# Fitting an antibody Fv to a plant SUMO

The surface this antibody Fv covers combines exposed hydrophobic strand residues, a glycine-rich turn and a rim of charged side chains. It belongs to the small ubiquitin-related modifier (SUMO) of Erythranthe guttata.

Target sequence: MSTSGEEENQKPIAQPGYVNIKVNSQDGKQVFFRINRNTPLKKLMCAYRAKESLDNSIVFLFNGGRIRETHTPDKLEMKDGDEIDAMSNQIGGATSTDHA

Starting design: VH: DVQLQESGPSLVKPSQTLSLTCSVTGDSSDNRHWSWIRKFPGNRLEYMGYVLYRGGAFYNPSLKSRISITRDTSKNQYYLDLNSVTTEDTATYYCANMSKYYWGQGTLVTVSA VL: DIVLTQSPATLSVTPGNSVSLSCRASQSENILIHWYQQKSHESPRLLIKYTSILLSGIPSRFRGRGRGTRFRLSINSVETEDFGMYFCQQWDKEHMTFGGGTKLEIK

This is the structural model for those sequences.
């Protein structure tokens, strides 16, 4: 039997490969991940939350846009060294002096 | 600095295809995300979609049946095709890199018989 | 899709006074709002990203804040260069939406 009839995830250029991604926290800490280009980013998101003892309130952004669990590095055309921002949904107002 | 310039016709007849080109010059080392946005009379902005360097495209669902955003990376050009236009498509059209916050100057396109 | 509703549509202010512009999102969790300024005859310019982070070169009189579905852009002591259109914007999944805009004009 073919797939469940929802969609076929056949990719004409789906080559095995990994990409190294940096995840930036609001406090400037970085966590590094190596993930297969065809793996949904849910795996990275869950691992980051577990490693940093965080809950589901964390939002992940790439190039300014919120990414979803079903996105893959390949669909977003990520390359080695690309950065994901992990941000809390409880962001307050800006201050005039953030480097003190 | 990166510069973006929209070009194409300023007048298009209803039912035709509106075709615009975004030409990008300057440092393009981080140019992986190119968007089209339009501003209607009355100052409402509408995001139309974007194309990635390798050709992946993402569209506003309201336009999905009539829009195509493509690229020619050898020319560093990005294209908007909007099919079956009506007078409601009259707007100023911008190309932009929403990740790096570069915007073109915009080009007014009028759809009129 | 997330609808962004900005109010008021027009805000008249005397330079030197402070203002606050409202942006409300339809029901959605974990939304972050970006704020653009567009002056006459210019392209939109990003002022604030991720609800509260000022971009480099933006005057500190601009401040963004909010959470949940309610967001505000504040301008302390409005200057003549601040008049123009202000848009809130969000990017969820592959889709962006803009608010309807607030025109800031001299009283």
């Amino acid at each position: 039997m073919s797939t469940s009839g929802e969609e076929e995830n056949q990719k004409p250029i789906a080559q095995p490969g990994y990409v190294n991604i940096k995840v930036n926290s609001q406090d400037g800490k970085q966590v590094f991940f190596r993930i297969n280009r065809n793996t949904p980013l849910k795996k990275l998101m869950c691992a980051y939350r577990a490693k940093e003892s965080l809950d589901n309130s964390i939002v992940f952004l790439f190039n300014g846009g919120r990414i979803r669990e079903t996105h893959t590095p390949d669909k977003l055309e990520m390359k080695d060294g690309d950065e994901i921002d992990a941000m809390s949904n409880q962001i307050g107002g800006a201050t005039s002096t953030d480097h003190a | 600095d990166v510069q973006l310039q929209e070009s194409g016709p300023s007048l298009v007849k209803p039912s035709q295809t509106l075709s615009l080109t975004c030409s990008v010059t300057g440092d393009s080392s981080d140019n992986r995300h190119w968007s089209w946005i339009r501003k209607f009379p009355g100052n409402r902005l509408e995001y139309m979609g974007y194309v990635l360097y390798r050709g992946g495209a993402f569209y506003n669902p309201s336009l999905k049946s009539r829009i195509s955003i493509t690229r020619d990376t050898s020319k560093n050009q990005y294209y908007l095709d909007l099919n079956s236009v009506t007078t409601e498509d009259t707007a100023t059209y911008y190309c932009a890199n929403m990740s790096k916050y570069y915007w073109g100057q915009g080009t007014l396109v009028t759809v009129s018989a | 899709d997330i609808v962004l509703t900005q109010s008021p549509a027009t805000l008249s202010v005397t330079p030197g006074n402070s203002v606050s512009l409202s942006c409300r999102a339809s029901q959605s969790e974990n939304i972050l709002i970006h704020w653009y300024q567009q002056k006459s005859h210019e392209s939109p310019r990003l002022l604030i990203k991720y609800t509260s982070i000022l971009l480099s070169g933006i005057p500190s009189r601009f401040r963004g804040r909010g959470r949940g579905t309610r967001f505000r852009l504040s301008i302390n002591s409005v200057e003549t260069e601040d008049f123009g259109m202000y848009f809130c914007q969000q990017w969820d999944k592959e889709h962006m939406t803009f608010g309807g805009g607030t025109k800031l004009e001299i009283k």

All structures and binding changes here are computed predictions, not experimental observations. H: and L: mark the binder's heavy and light chains, and unprefixed residues are the target's. Numbering is sequential along each chain. Each variant is built on and compared with the working design, the best so far.

## The light-chain loops and their heavy-chain partners

Problem: L:Ile31 has no steady target contact. What does L:I31F do?

Solution: Computed binding holds level, and the starting design stays. The ring only grazes Arg66 and Asn89, probably too lightly to matter.

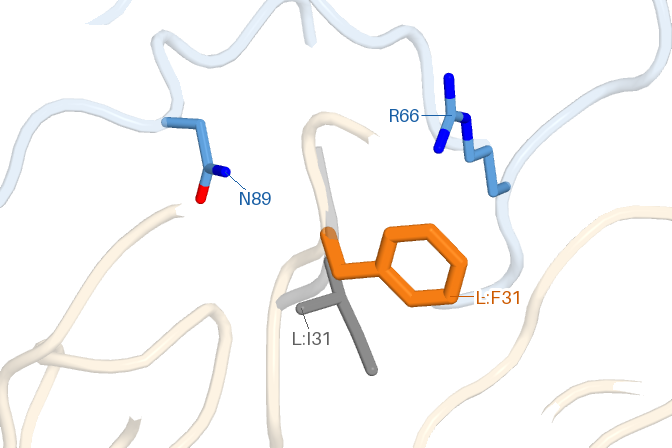
L:I31F beside Arg66 and Asn89, with the old side chain gray, the new one orange and target residues blue. Each close-up shows one of several predicted models, with close polar atoms joined by dashes; only those that persist from model to model count as bonds in the text.

Problem: H:Ser99 rests on Asn63, L:Leu32 lies against Leu61, and L:Ile53 brushes Met87. How does H:S99R + L:L32Y + L:I53L fare?

Solution: It ranks far lower and is dropped. The model cannot place it reliably, so crowding by the larger arginine and tyrosine is only a guess.

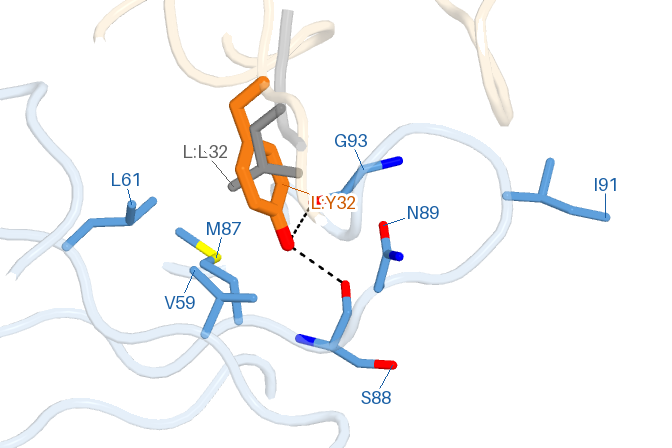
L:L32Y with Val59, Leu61 and Met87.

Problem: H:His33 lacks a steady contact, the H:Tyr53 backbone hydrogen-bonds to Glu77, and L:Asn30 meets Val59, Arg66 and Asn89. What follows from H:H33Y + H:Y53R + L:N30K?

Solution: Predicted affinity rises, making this the working design. H:Tyr33 packs against and hydrogen-bonds to Asn63, while H:Arg53 and L:Lys30 bond to the backbones of Glu77 and Asn56, respectively. Longer reach for hydrogen-bond donors may help, though no single change can be credited.

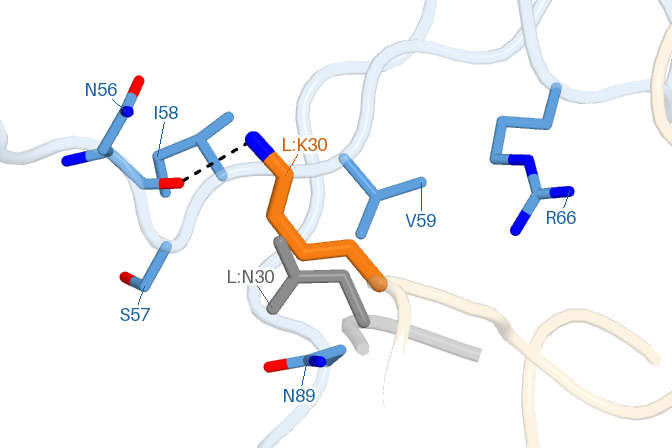
L:N30K with Asn56, Val59, Arg66 and Asn89.

## The charged rim

Problem: H:Leu52 sits against Leu76 and Glu77, L:Ser52 skims Ile91 and Gly92, and L:Asp92 forms salt bridges with Arg66 and Arg68. Where does H:L52I + L:S52A + L:D92N rank?

Solution: Far lower, with no dependable pose. Removing a negative charge beside two arginines is one plausible cause.

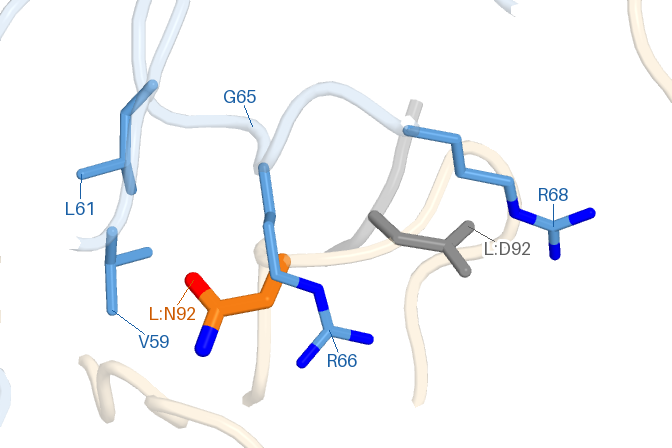
L:D92N with Arg66 and Arg68, overlaid on the working design's pose.

Problem: What if H:L52N alone replaces the leucine touching Leu76 and Glu77?

Solution: Computed binding goes down. Asparagine loses Leu76 and hardly reaches Glu77, suggesting that this spot needs nonpolar packing.

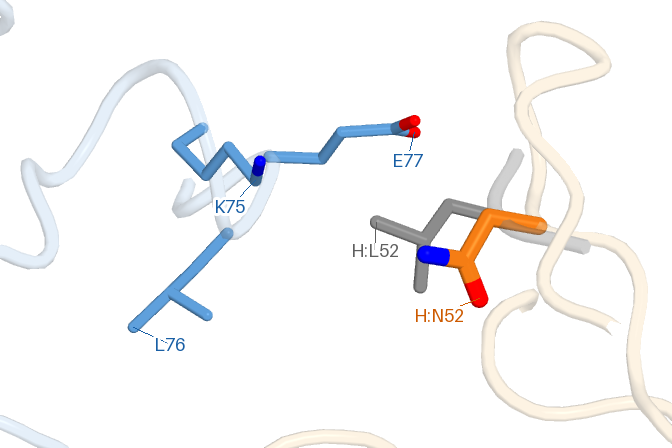
H:L52N with Lys75, Leu76 and Glu77.

Problem: H:Tyr33 engages Asn63, H:Phe58 leans on Lys75, and L:Asp92 pairs with Arg66 and Arg68. What does H:Y33N + H:F58H + L:D92E do?

Solution: The modelled interface deteriorates. Glutamate keeps both salt bridges, but H:Asn33 scarcely meets Asn63 and H:His58 loses Lys75. Lost aromatic packing seems the likelier cause.

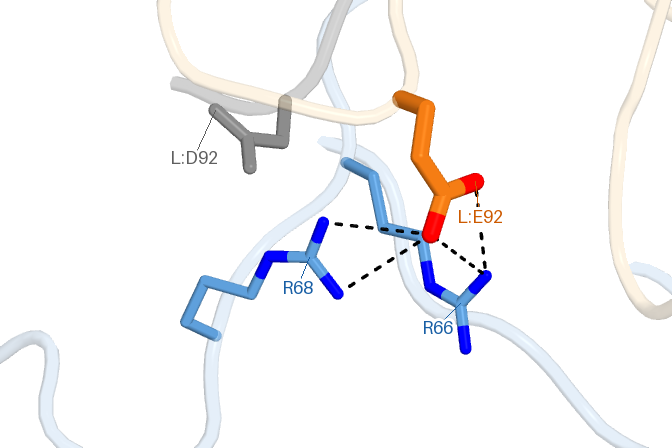
L:D92E with Arg66 and Arg68.

Problem: H:Tyr33 bonds to Asn63, H:Leu52 covers Leu76 and Glu77, and the H:Gly56 backbone bonds to Glu77. How does H:Y33F + H:L52K + H:G56Y compare?

Solution: Predicted affinity falls sharply. Without a trustworthy pose, contacts cannot tell us whether the missing hydroxyl, new charge or added bulk is responsible.

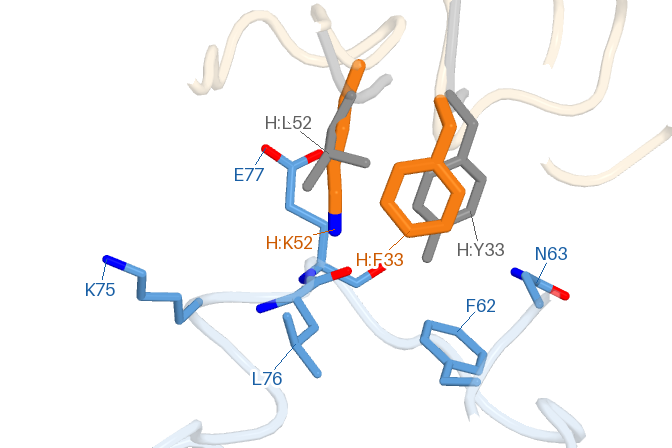
H:Y33F + H:L52K with Asn63, Leu76 and Glu77, overlaid on the working design's pose.

Problem: H:Arg32 pairs with Asp82 near Lys79; L:Tyr50 contacts Leu61, Gly64, Asp85 and Met87; L:Asp92 bridges Arg66 and Arg68. What about H:R32W + L:Y50Q + L:D92E?

Solution: This variant ranks far lower, and its placement is uncertain. Losing the tyrosine's broad contact may contribute, but that change is not isolated.

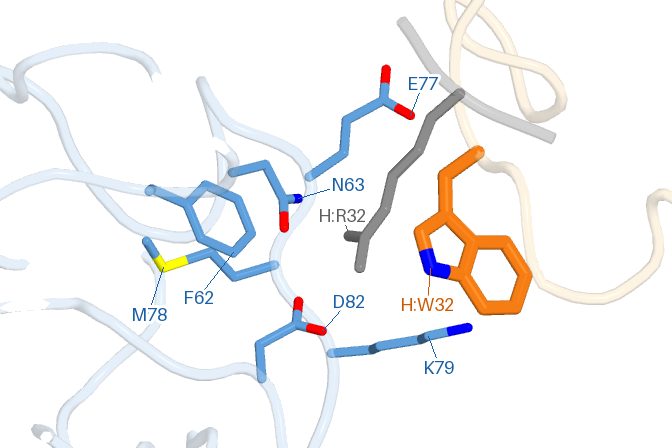
H:R32W with Asn63, Lys79 and Asp82, overlaid on the working design's pose.

## The target's tail and glycine turn

Problem: L:Ser52 lightly touches Ile91 and Gly92. Does L:S52N matter?

Solution: Predicted affinity is essentially unchanged, so serine stays. Asparagine settles against Ile91, but this peripheral contact apparently adds little.

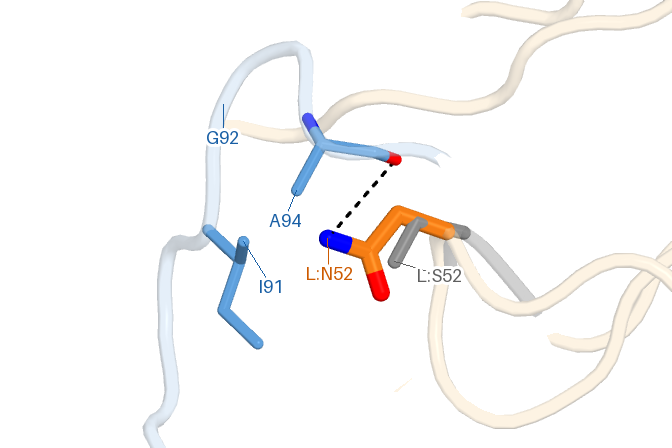
L:S52N with Ile91, Gly92 and Ala94.

Problem: L:Trp91 lies over Gly64 and Gly65 and shares a backbone hydrogen bond with Arg66. What does L:W91N do?

Solution: It is predicted to boost binding and joins the working design. Asparagine keeps the Arg66 bond and adds one to the Gly64 backbone. Glycines leave their backbone accessible, which may suit a small polar partner better than a large ring.

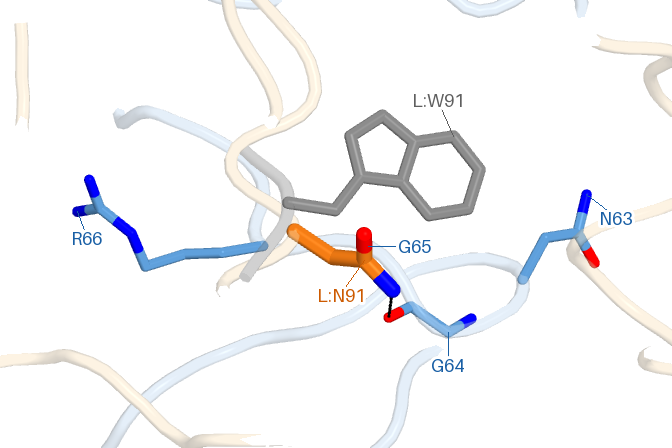
L:W91N with Gly64, Gly65 and Arg66.

## Between Glu77 and the turn

Problem: H:Gly56 bonds to Glu77, H:Lys100 has no steady contact, and L:Ile31 grazes Val59, Arg66 and Asn89. How does H:G56N + H:K100Y + L:I31F fare?

Solution: It ranks lower and is set aside. H:Asn56 adds hydrogen bonds to Asp74, Lys75 and Glu77, while the other two gain nothing. H:Arg53 loses a bond to Glu77 and its packing against Lys79, but the cause remains unclear.

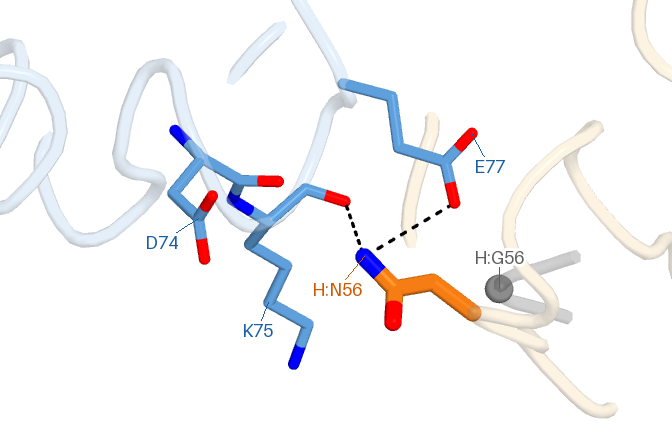
H:G56N with Asp74, Lys75 and Glu77.

Problem: H:Arg32 touches Asn63 and Lys79 and pairs with Asp82. L:Lys93 contacts Gly65, Ile67 and Leu76, with a backbone bond to Arg66. What follows from H:R32G + L:I31F + L:K93S?

Solution: Computed binding goes up greatly, and all three changes carry forward. L:Ser93 adds a hydrogen bond to the Arg66 backbone, and H:Tyr33 now reaches Gly65 and the Phe62 backbone. H:Gly32 and L:Phe31 make only glancing contact. Removing two long, positive side chains may let the loops fit the turn more closely, though their shares are unknown.

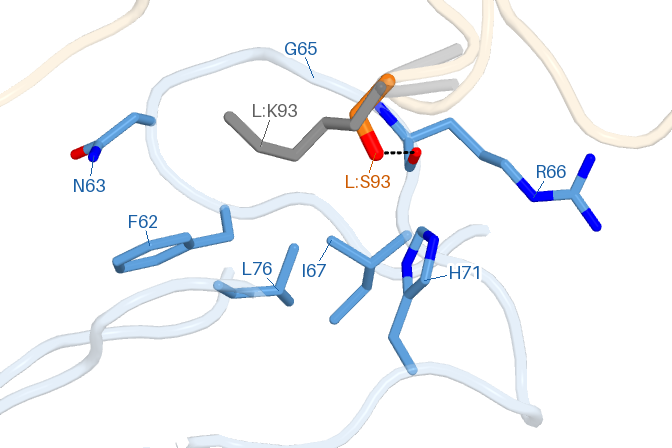
L:K93S with Gly65, Arg66, Ile67 and Leu76.

Problem: H:Gly56 bonds to Glu77, while L:Ile33 and L:Leu54 lack steady contacts. What does H:G56N + L:I33L + L:L54R do?

Solution: It is predicted to diminish binding. H:Asn56 makes its extra bonds, but H:Arg54 loses its salt bridge and hydrogen bond to Asp74, possibly outweighing them.

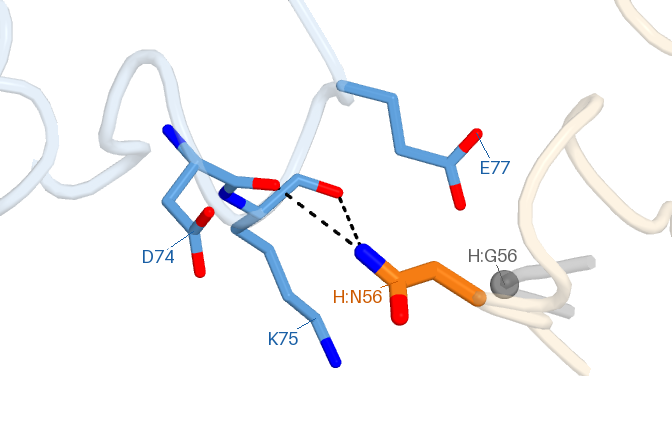
H:G56N beside Asp74, Lys75 and Glu77.

Problem: L:Thr51, like L:Ile33, makes no steady contact. With the same glycine beside Glu77 replaced, where does H:G56N + L:I33L + L:T51A rank?

Solution: Lower than the working design. H:Asn56 bonds as before, but the pose shifts and L:Tyr50 leaves Gly64. The light-chain changes may act indirectly, through loop shape.

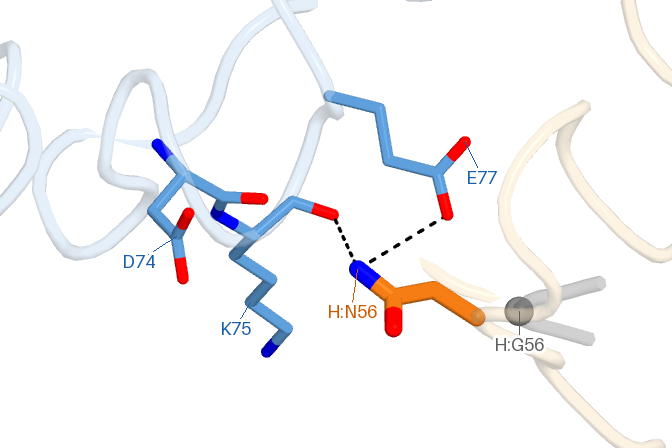
H:G56N and nearby Asp74, Lys75 and Glu77.

Problem: H:Tyr33 contacts Phe62, Asn63 and Gly65; H:Leu52 meets Leu76 and Glu77; L:Ser93 holds Gly65 and Arg66. How does H:Y33S + H:L52K + L:S93W compare?

Solution: Predicted affinity falls. Tryptophan spreads over Phe62, Asn63, Gly65 and Leu76 but gives up the Arg66 bonds. H:Ser33 loses contact, and H:Lys52 trades Leu76 for a bond to the Lys75 backbone. The new contacts apparently cannot replace the old.

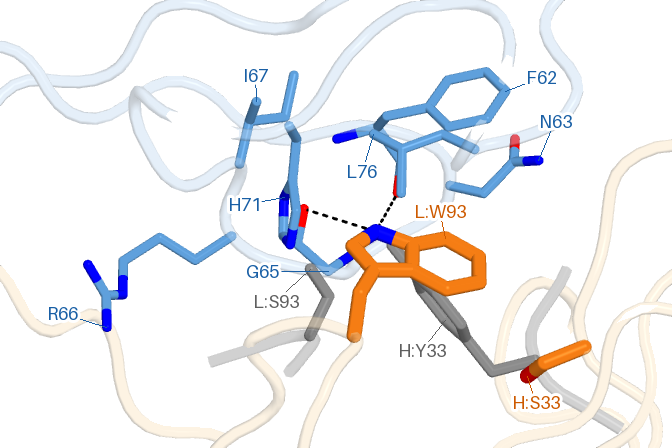
L:S93W + H:Y33S with Phe62, Asn63, Gly65 and Arg66.

Problem: What does H:G56N do alone, in place of the glycine bonded to Glu77?

Solution: The ranking holds about level, so glycine stays. Asparagine adds bonds to Lys75 and Glu77 while H:Arg54 loses a hydrogen bond to Asp74, perhaps an even trade. The declines in variants containing H:G56N therefore probably involve its companion changes.

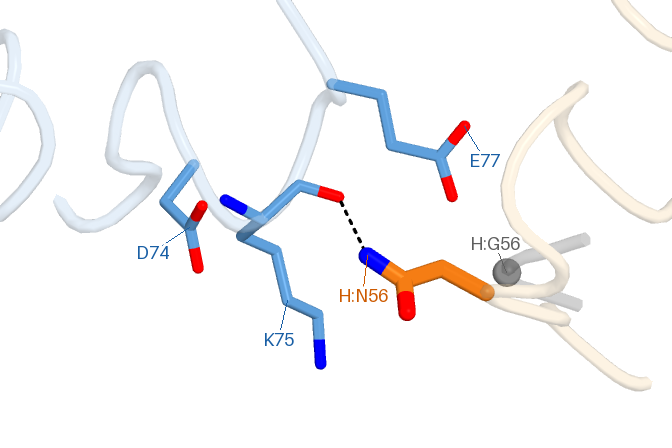
H:G56N alongside Asp74, Lys75 and Glu77.

## The whole interface

The best design ranks far higher than the start and carries H:R32G + H:H33Y + H:Y53R + L:N30K + L:I31F + L:W91N + L:K93S.

Final design: VH: DVQLQESGPSLVKPSQTLSLTCSVTGDSSDNGYWSWIRKFPGNRLEYMGYVLRRGGAFYNPSLKSRISITRDTSKNQYYLDLNSVTTEDTATYYCANMSKYYWGQGTLVTVSA VL: DIVLTQSPATLSVTPGNSVSLSCRASQSEKFLIHWYQQKSHESPRLLIKYTSILLSGIPSRFRGRGRGTRFRLSINSVETEDFGMYFCQQNDSEHMTFGGGTKLEIK

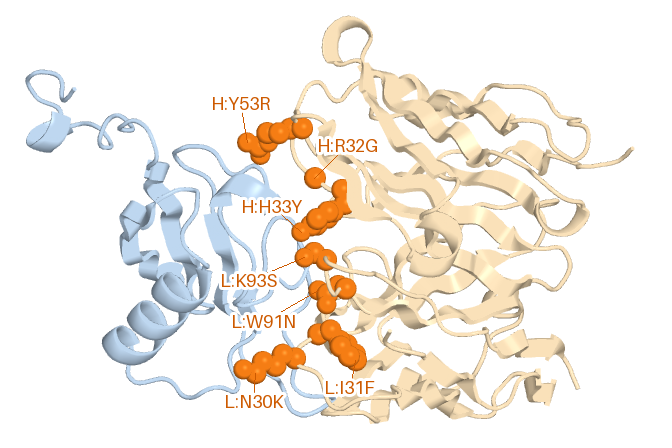
The final complex, with the target pale blue, the binder pale orange and side chains that differ from the start as orange spheres.

At the turn from Gly64 to Arg66, the predictions favor small polar side chains that bond to the target's backbone: L:Asn91, supported by a single change, and L:Ser93, supported only in combination. Around them, they favor nonpolar or aromatic packing, most clearly H:Leu52 on Leu76. Combined changes also point to H:Tyr33 on Asn63, H:Phe58 on Lys75, and L:Leu32 and L:Tyr50 on Leu61.

At the rim, the favored design matches charges: L:Asp92 with Arg68, L:Glu94 with Lys75, H:Arg53 with Asp82 and H:Arg54 with Asp74. The backbone of that heavy-chain loop holds Glu77.

The predictions argue against a polar replacement for H:Leu52 and, less directly, against stripping the aromatics from H:33, H:58 and L:50 or neutralizing L:Asp92. They give no reward for extra contacts alone at L:52 or H:56, so judge each new contact together with what its neighbors give up.